# Fitting a helical minibinder to a DinB superfamily protein

The site considered here, on a DinB superfamily protein from the Terrabacteria group, mixes aromatic and aliphatic side chains with acidic groups, histidines and exposed loop backbone. A binder must cover the nonpolar surface without stranding polar groups that would otherwise bond to water.

Target sequence: MSSETGALLASLGDQRKHILGALDGLDEDALRRPVLPSGWNCLGLVRHLSLDVERLWFRVVTAGRPDLLVPGDAWHADDQPAAAVLDGYRQEIAAADAVIAATPLDRAPAWWPDDAFGDWRLADLRETILHVITETATHAGHLDAARELLDGHRWLVLT

Starting design, an 82-residue minibinder: SLAELTEAQKAALQKIHQKYLERIAKLPYPNSSADQVKLAVLLKKLRDEMQKNPEKYKGKSYEELDEILGKSYIAFFEPDAQ

Folding the sequences together gives this model.
Amino acid sequence: MSSETGALLASLGDQRKHILGALDGLDEDALRRPVLPSGWNCLGLVRHLSLDVERLWFRVVTAGRPDLLVPGDAWHADDQPAAAVLDGYRQEIAAADAVIAATPLDRAPAWWPDDAFGDWRLADLRETILHVITETATHAGHLDAARELLDGHRWLVLT
Amino acid sequence: SLAELTEAQKAALQKIHQKYLERIAKLPYPNSSADQVKLAVLLKKLRDEMQKNPEKYKGKSYEELDEILGKSYIAFFEPDAQ
């Protein structure tokens, strides 16, 4: 593994750990309680990260598996146990890491959703990892705020 | 060199695409990138079907194409609405 790939994976790994750590100790009711007017809850956000972020960018786009797109609203987690939603995220992380380990950083996506984003596209795996780091960090901030509203707990981002 | 769509067919698909992009933009999601990808996939499937079966589609109006895409959209994005 190159030092650049190692640095990217360490940064992505820190954000993924932050997502799960921000929810540690919350019960089922708290995990499903919306605290902002937009109505999302913590489990819905984790399911969104699993399907719309980890699966989308690494398995669908990088690895060329558009057959893995699922119908419905990724934010809707009401029909699953909380443990299944959290385990699903861990499973998508493991699958994403396998794709990253097998792919050079300068490799173009195996599949790209033509017409989805106009002229915008990710040139290679390097840009894709940076894009996922950015979105995961943004959602880690959303979970930090939601956690504080739920029970006053604050996640430490240093260390 | 595959069979090309007519300019009228291309314009209809672009209009349908914009219609459903506006519908996705009204969803209460913090991030809708995956929905844009899913819509692009549905439109590509319709475009590919039209190119493979030009006789089946050559007389279809915008409204008929919109109805076909709309059924796929509801089945994929709104499965509980069926």

Every structure, and every gain, loss or lack of change described here, is estimated by computation rather than measured. Substitutions are always in the binder, and each variant is made from and compared with the working design, the best so far.

## Helix 2 and its neighbors

The first variant is Val41Phe/Ala75His. Val41, in helix 2, packs against target Trp111, while Ala75, in helix 3, only grazes target Pro71. The pair is predicted to diminish binding greatly. Phe41 extends its reach to target Pro66 and Leu69, and His75 stays marginal. The added contact does not explain the loss, which could come from either substitution.

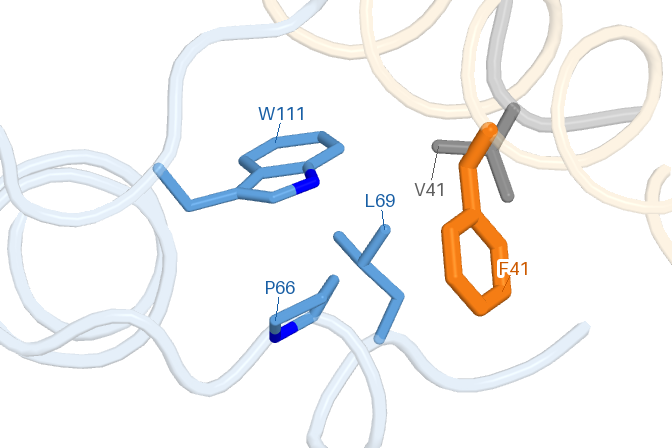
Val41Phe near target Pro66, Leu69 and Trp111, with the old side chain gray, the new one orange and target residues blue, as in all close-ups. In every panel, a dashed line is a polar contact in that particular model; some don't hold up in repeat predictions, and the text doesn't count them.

Val37Arg changes a helix 2 residue nestled among target Leu56, Trp111, Pro113 and Phe117. The calculation strongly disfavors it. No reliable binding arrangement emerges, probably because this nonpolar pocket suits a compact hydrocarbon better than a long, charged side chain.

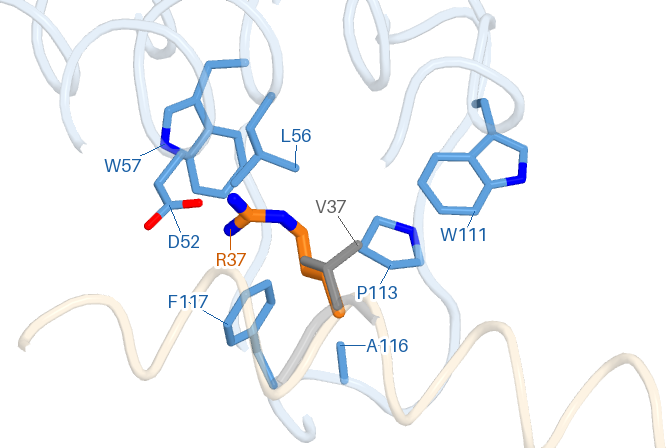
Val37Arg overlaid on the working design's pose, amid target Leu56, Trp111, Pro113 and Phe117.

In Pro28Ile/Lys38Tyr, the loop proline lies at the edge of target Ser38, and the helix 2 lysine hydrogen-bonds to the backbone of target Val70. The result is a large predicted loss. The binder's placement becomes uncertain, so a looser loop and a missing lysine bond remain equally possible causes.

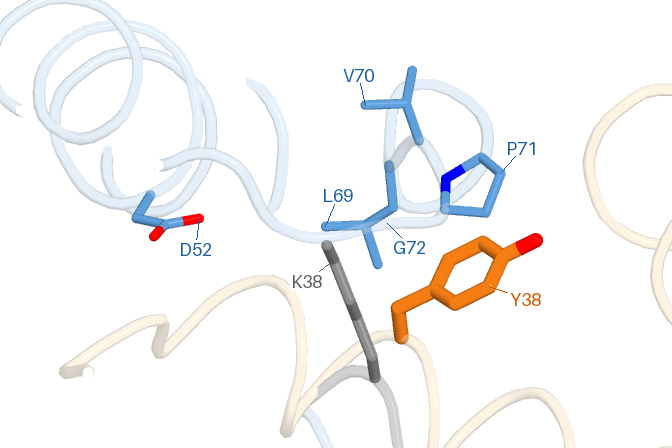
Lys38Tyr beside target Asp52 and the loop from Leu69 to Gly72.

Asn31Ile replaces a loop residue that rests on target His48 and hydrogen-bonds to target Glu135. It is predicted to diminish binding. Ile31 finds no lasting partner, and binder His17 and Tyr29 also lose some packing. Isoleucine cannot reproduce the amide's hydrogen bond, which plausibly helps seat this loop.

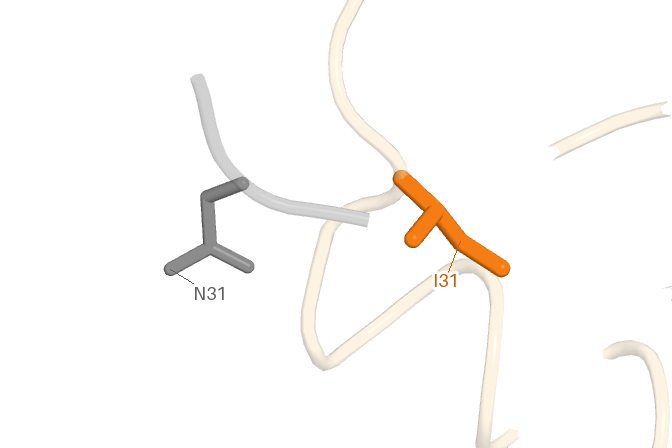
Asn31Ile, with the old binder overlaid on the new pose and no target residue near enough to draw.

Val41Ala shortens the side chain that meets target Trp111, and the calculation disfavors it. Ala41 leaves the tryptophan and merely brushes target Leu69, while other contacts shift. Valine's branches apparently cover surface that a methyl group cannot reach.

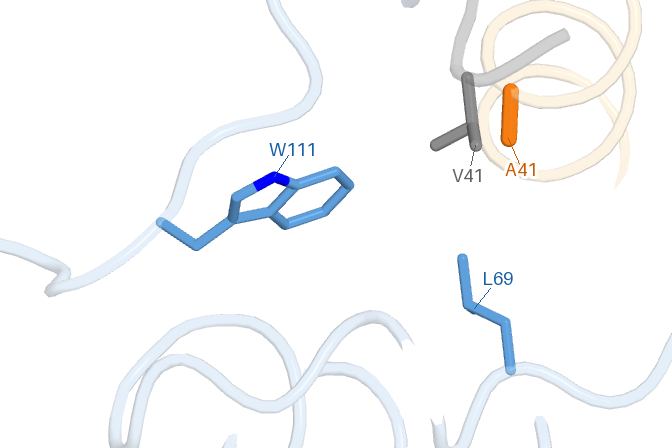
Val41Ala with target Leu69 and Trp111.

## Contacts with the target's loops

Binder Tyr29, in the loop before helix 2, packs against target Asp73 and Trp75 and hydrogen-bonds to the aspartate. Tyr29Ser gives a predicted loss. Serine still touches Trp75 but not Asp73, and the bond from binder Asn31 to target Glu135 disappears. A hydroxyl seems insufficient without the ring that carries it outward and supplies packing surface.

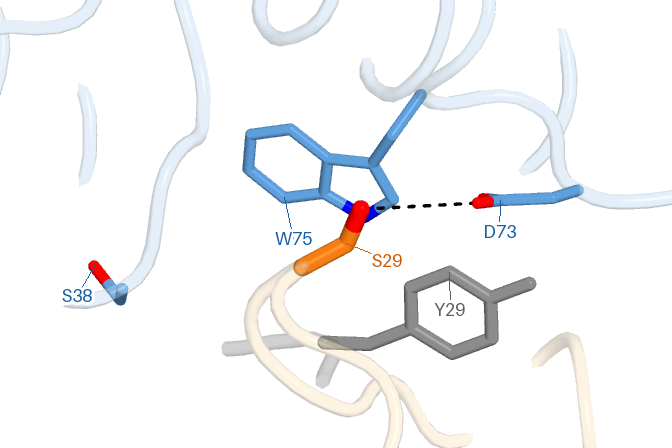
Tyr29Ser near target Ser38, Asp73 and Trp75.

Tyr29Glu/Phe76Ile changes the same tyrosine together with a helix 3 phenylalanine, which lies across target Leu69, Val70 and Pro71 and makes a backbone hydrogen bond with target Gly72. This variant is heavily disfavored by the calculation. Its docking is unresolved. Placing a carboxylate near target Asp73 and removing aromatic surface could both contribute.

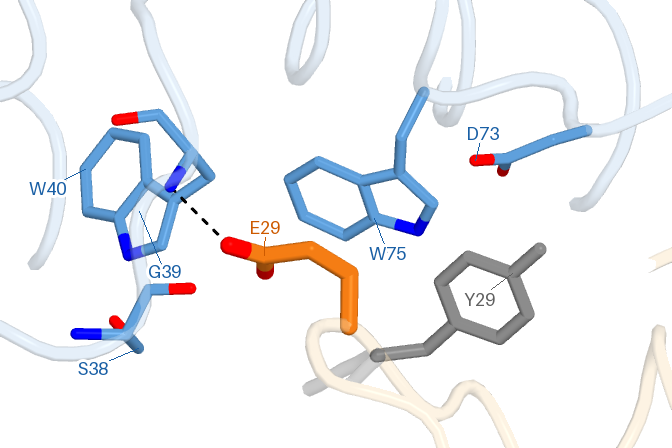
Tyr29Glu with target Gly39, Trp40, Asp73 and Trp75.

Lys38Glu reverses the charge of the residue bonded to the target's Val70 backbone. Binding is predicted to diminish. Glu38 does pack against target Pro71 and hydrogen-bond to the Gly72 backbone, but with target Asp52 nearby, a negative charge may be less welcome than a positive one.

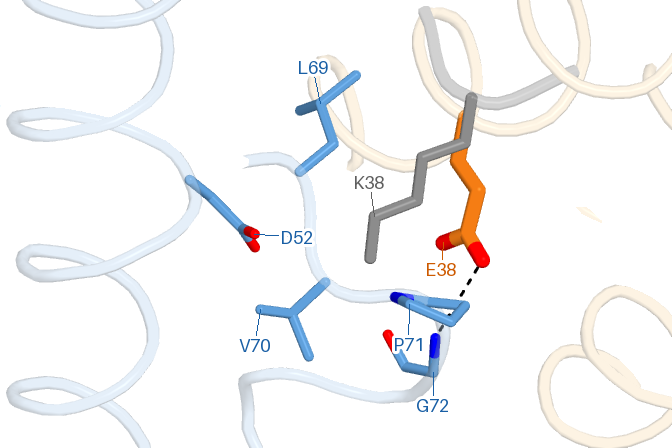
Lys38Glu near target Asp52, Val70, Pro71 and Gly72.

## The start of helix 2 and the binder's tail

Ser33Glu lengthens a helix 2 residue that touches target Phe117. It is predicted to boost binding and becomes the working design. Glu33 keeps that contact, adds packing against target Trp57 and hydrogen-bonds to target His131. Elsewhere, binder Arg47 forms a salt bridge with target Asp115. Glutamate's methylenes can lie against aromatic rings while its tip reaches a polar partner, and these benefits appear to outweigh the like charge of nearby target Glu135.

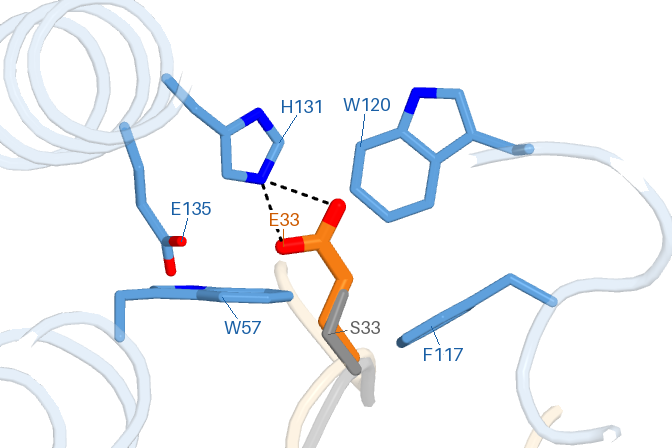
Ser33Glu among target Trp57, Phe117, His131 and Glu135.

Ala81Leu enlarges a tail residue with no persistent target contact. Predicted binding is essentially unchanged, and the substitution is not kept. Leucine also stays clear of the target, leaving its extra surface with no evident partner.

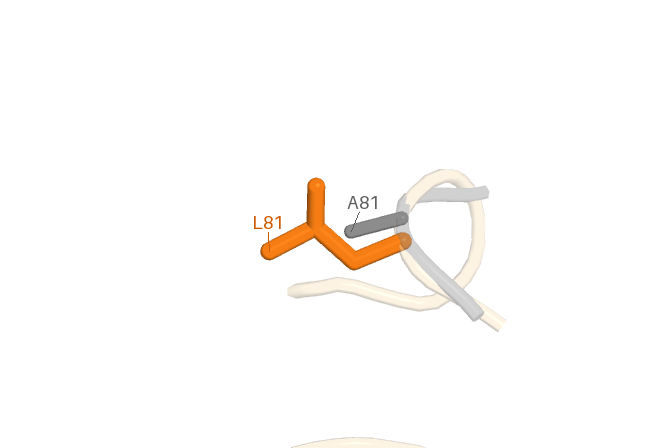
Ala81Leu, with no target residue close enough to show.

Glu33Trp/Phe77Tyr alters the glutamate bonded to target His131 and a helix 3 residue that skims target Gly72 and Asp73. The calculation disfavors the pair. Trp33 packs against target Trp57, Phe117, Trp120 and His131 but lacks the hydrogen bond, and Tyr77 remains peripheral. Broader packing may be a poor exchange for that bond, although the tyrosine could share responsibility.

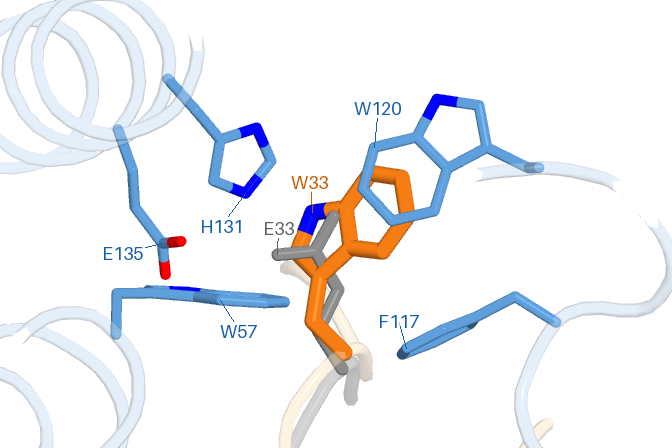
Glu33Trp among target Trp57, Phe117, Trp120 and His131.

Glu33Ala removes the reach to target Trp57 and His131 on its own, with a predicted loss. Alanine retains only target Phe117, and binder Asn31 slips off target His48. Together, the residues tried at position 33 suggest that it benefits from both length and a hydrogen-bonding tip.

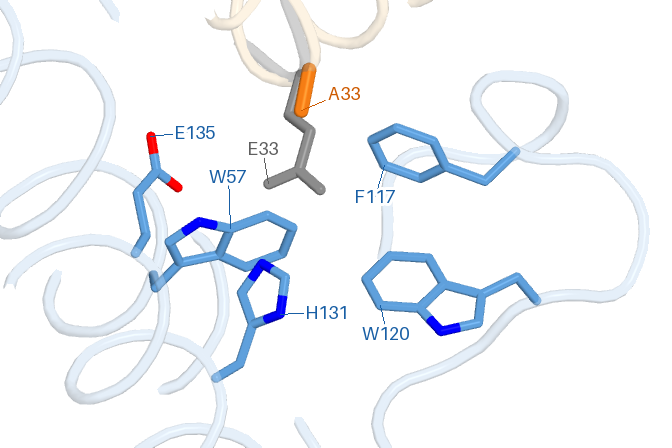
Glu33Ala with target Trp57, Phe117 and His131.

## Along the binding face of helix 2

Val37Phe/Val41Met enlarges both valines, one in the pocket lined by target Leu56 and Phe117, the other against target Trp111. A steep loss is predicted. The model cannot place this binder with confidence. Since both replacements are nonpolar, crowding is a reasonable explanation, though it cannot be assigned to either position.

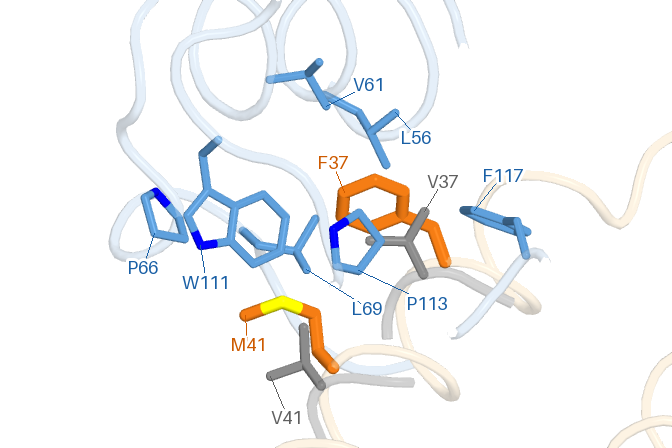
Val37Phe/Val41Met near target Leu56, Leu69, Trp111 and Phe117.

Next comes Pro28Thr/Lys38Ser. In the working design, Pro28 rests on target Ser38 and Lys38 bonds to the backbone of target Gly72. The calculation strongly disfavors the change. Thr28 moves against target Asp73, while binder Ser38 scarcely reaches target Leu69. Binder Ser32 and Ala34 gain hydrogen bonds to target Asp52, but Glu33 loses its bond to target His131. The interface seems to settle into a poorer arrangement, and either substitution could drive the shift.

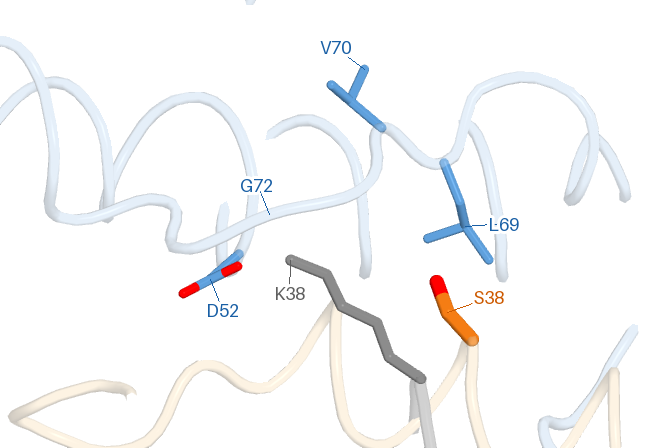
Lys38Ser near target Asp52, Leu69, Val70 and Gly72.

Lys38His/Ala40Leu replaces the same backbone-bonding lysine and an alanine that sits against target Ala116. It is predicted to diminish binding sharply. No dependable pose is found. Histidine lacks lysine's reach and leucine may crowd a close approach, but their effects are not separated.

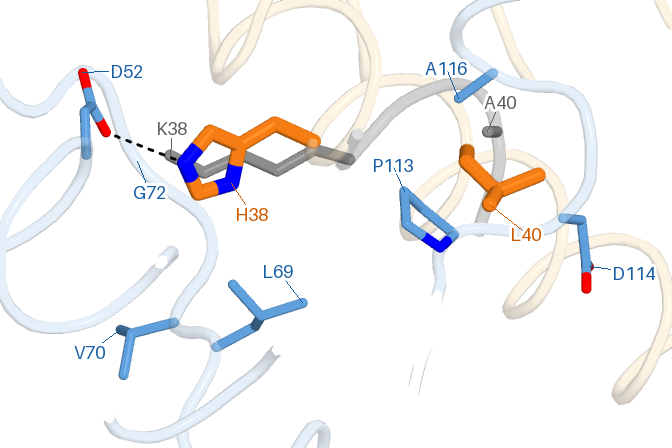
Lys38His/Ala40Leu with target Val70, Gly72, Pro113 and Ala116.

## Helices 1, 2 and 3

His17Tyr/Ala34His changes a helix 1 residue lying against target Asp115 and a helix 2 residue lying against target Asp52. The pair brings a large predicted loss. Yet Tyr17 hydrogen-bonds to the Asp115 backbone, and His34 both packs against Asp52 and bonds to it. These contacts do not account for the result, although fitting a ring into alanine's space may carry a cost.

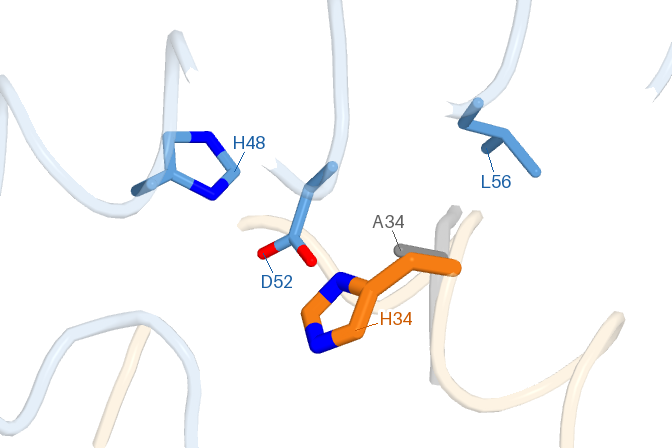
Ala34His beside target His48, Asp52 and Leu56.

Phe77Ile/Ala81Leu combines a change in helix 3, at the fringe of target Gly72 and Asp73, with one in the tail, away from the target. The calculation favors this variant, and both substitutions are kept. Ile77 remains marginal and Leu81 still has no steady partner. Binder Phe76 gains packing against target Leu69, while the salt bridge from binder Arg47 is lost. The benefit may be indirect, through the seating of helix 3. The neutral result for Ala81Leu alone points toward Ile77 or the combination, but Phe77Ile is never tested by itself.

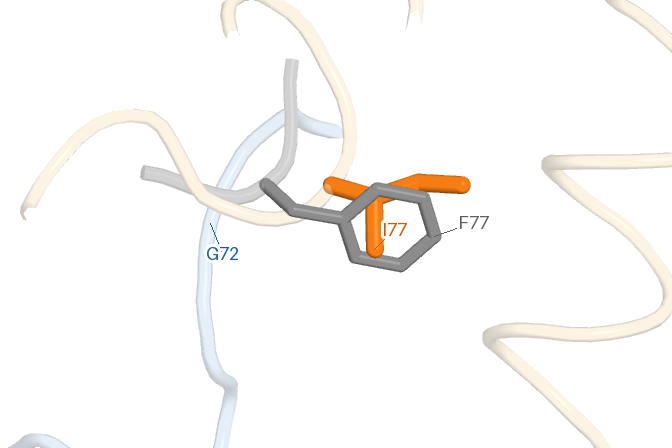
Phe77Ile next to target Gly72.

## What this target wants from a binder

The best design overall carries Ser33Glu/Phe77Ile/Ala81Leu. It is strongly favored over the starting design by the calculation, and its interface is modelled with confidence.

Final sequence: SLAELTEAQKAALQKIHQKYLERIAKLPYPNSEADQVKLAVLLKKLRDEMQKNPEKYKGKSYEELDEILGKSYIAFIEPDLQ

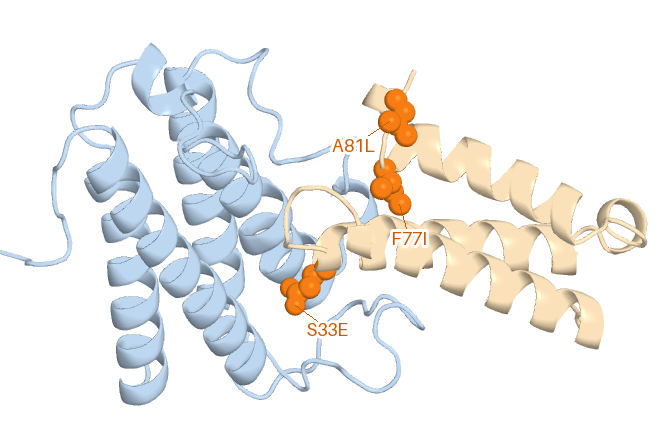
The final complex, with the target pale blue, the binder pale orange and side chains that differ from the start as orange spheres.

The predictions favor an interface built on helix 2, with compact nonpolar residues at its center. Binder Val37 fits among target Leu56, Trp111, Pro113 and Phe117, and Val41 covers target Trp111. Alanines at binder positions 34 and 40 lie close against the target, although the evidence for keeping them small comes only from paired substitutions.

Around this center, the predictions favor long side chains with polar tips: glutamate at 33 to reach target His131, and lysine at 38 to bond to the backbone of target Val70 and Gly72. Binder Tyr29 and Phe76 supply aromatic surface against the target's loops, with the tyrosine ending up on target Gly39, Trp40 and Trp75. Asparagine is preferred to isoleucine at 31, though it is not among the final design's main contacts. Ile77 and Leu81 are favored together while contributing little direct contact.

The changes to avoid, on these predictions, are arginine at 37, an acid at 38, shortening at 29, 33 or 41, and enlarging both central valines. Extra packing or a new hydrogen bond is not enough to recommend a substitution, since several variants gain such contacts and are still predicted to bind less well.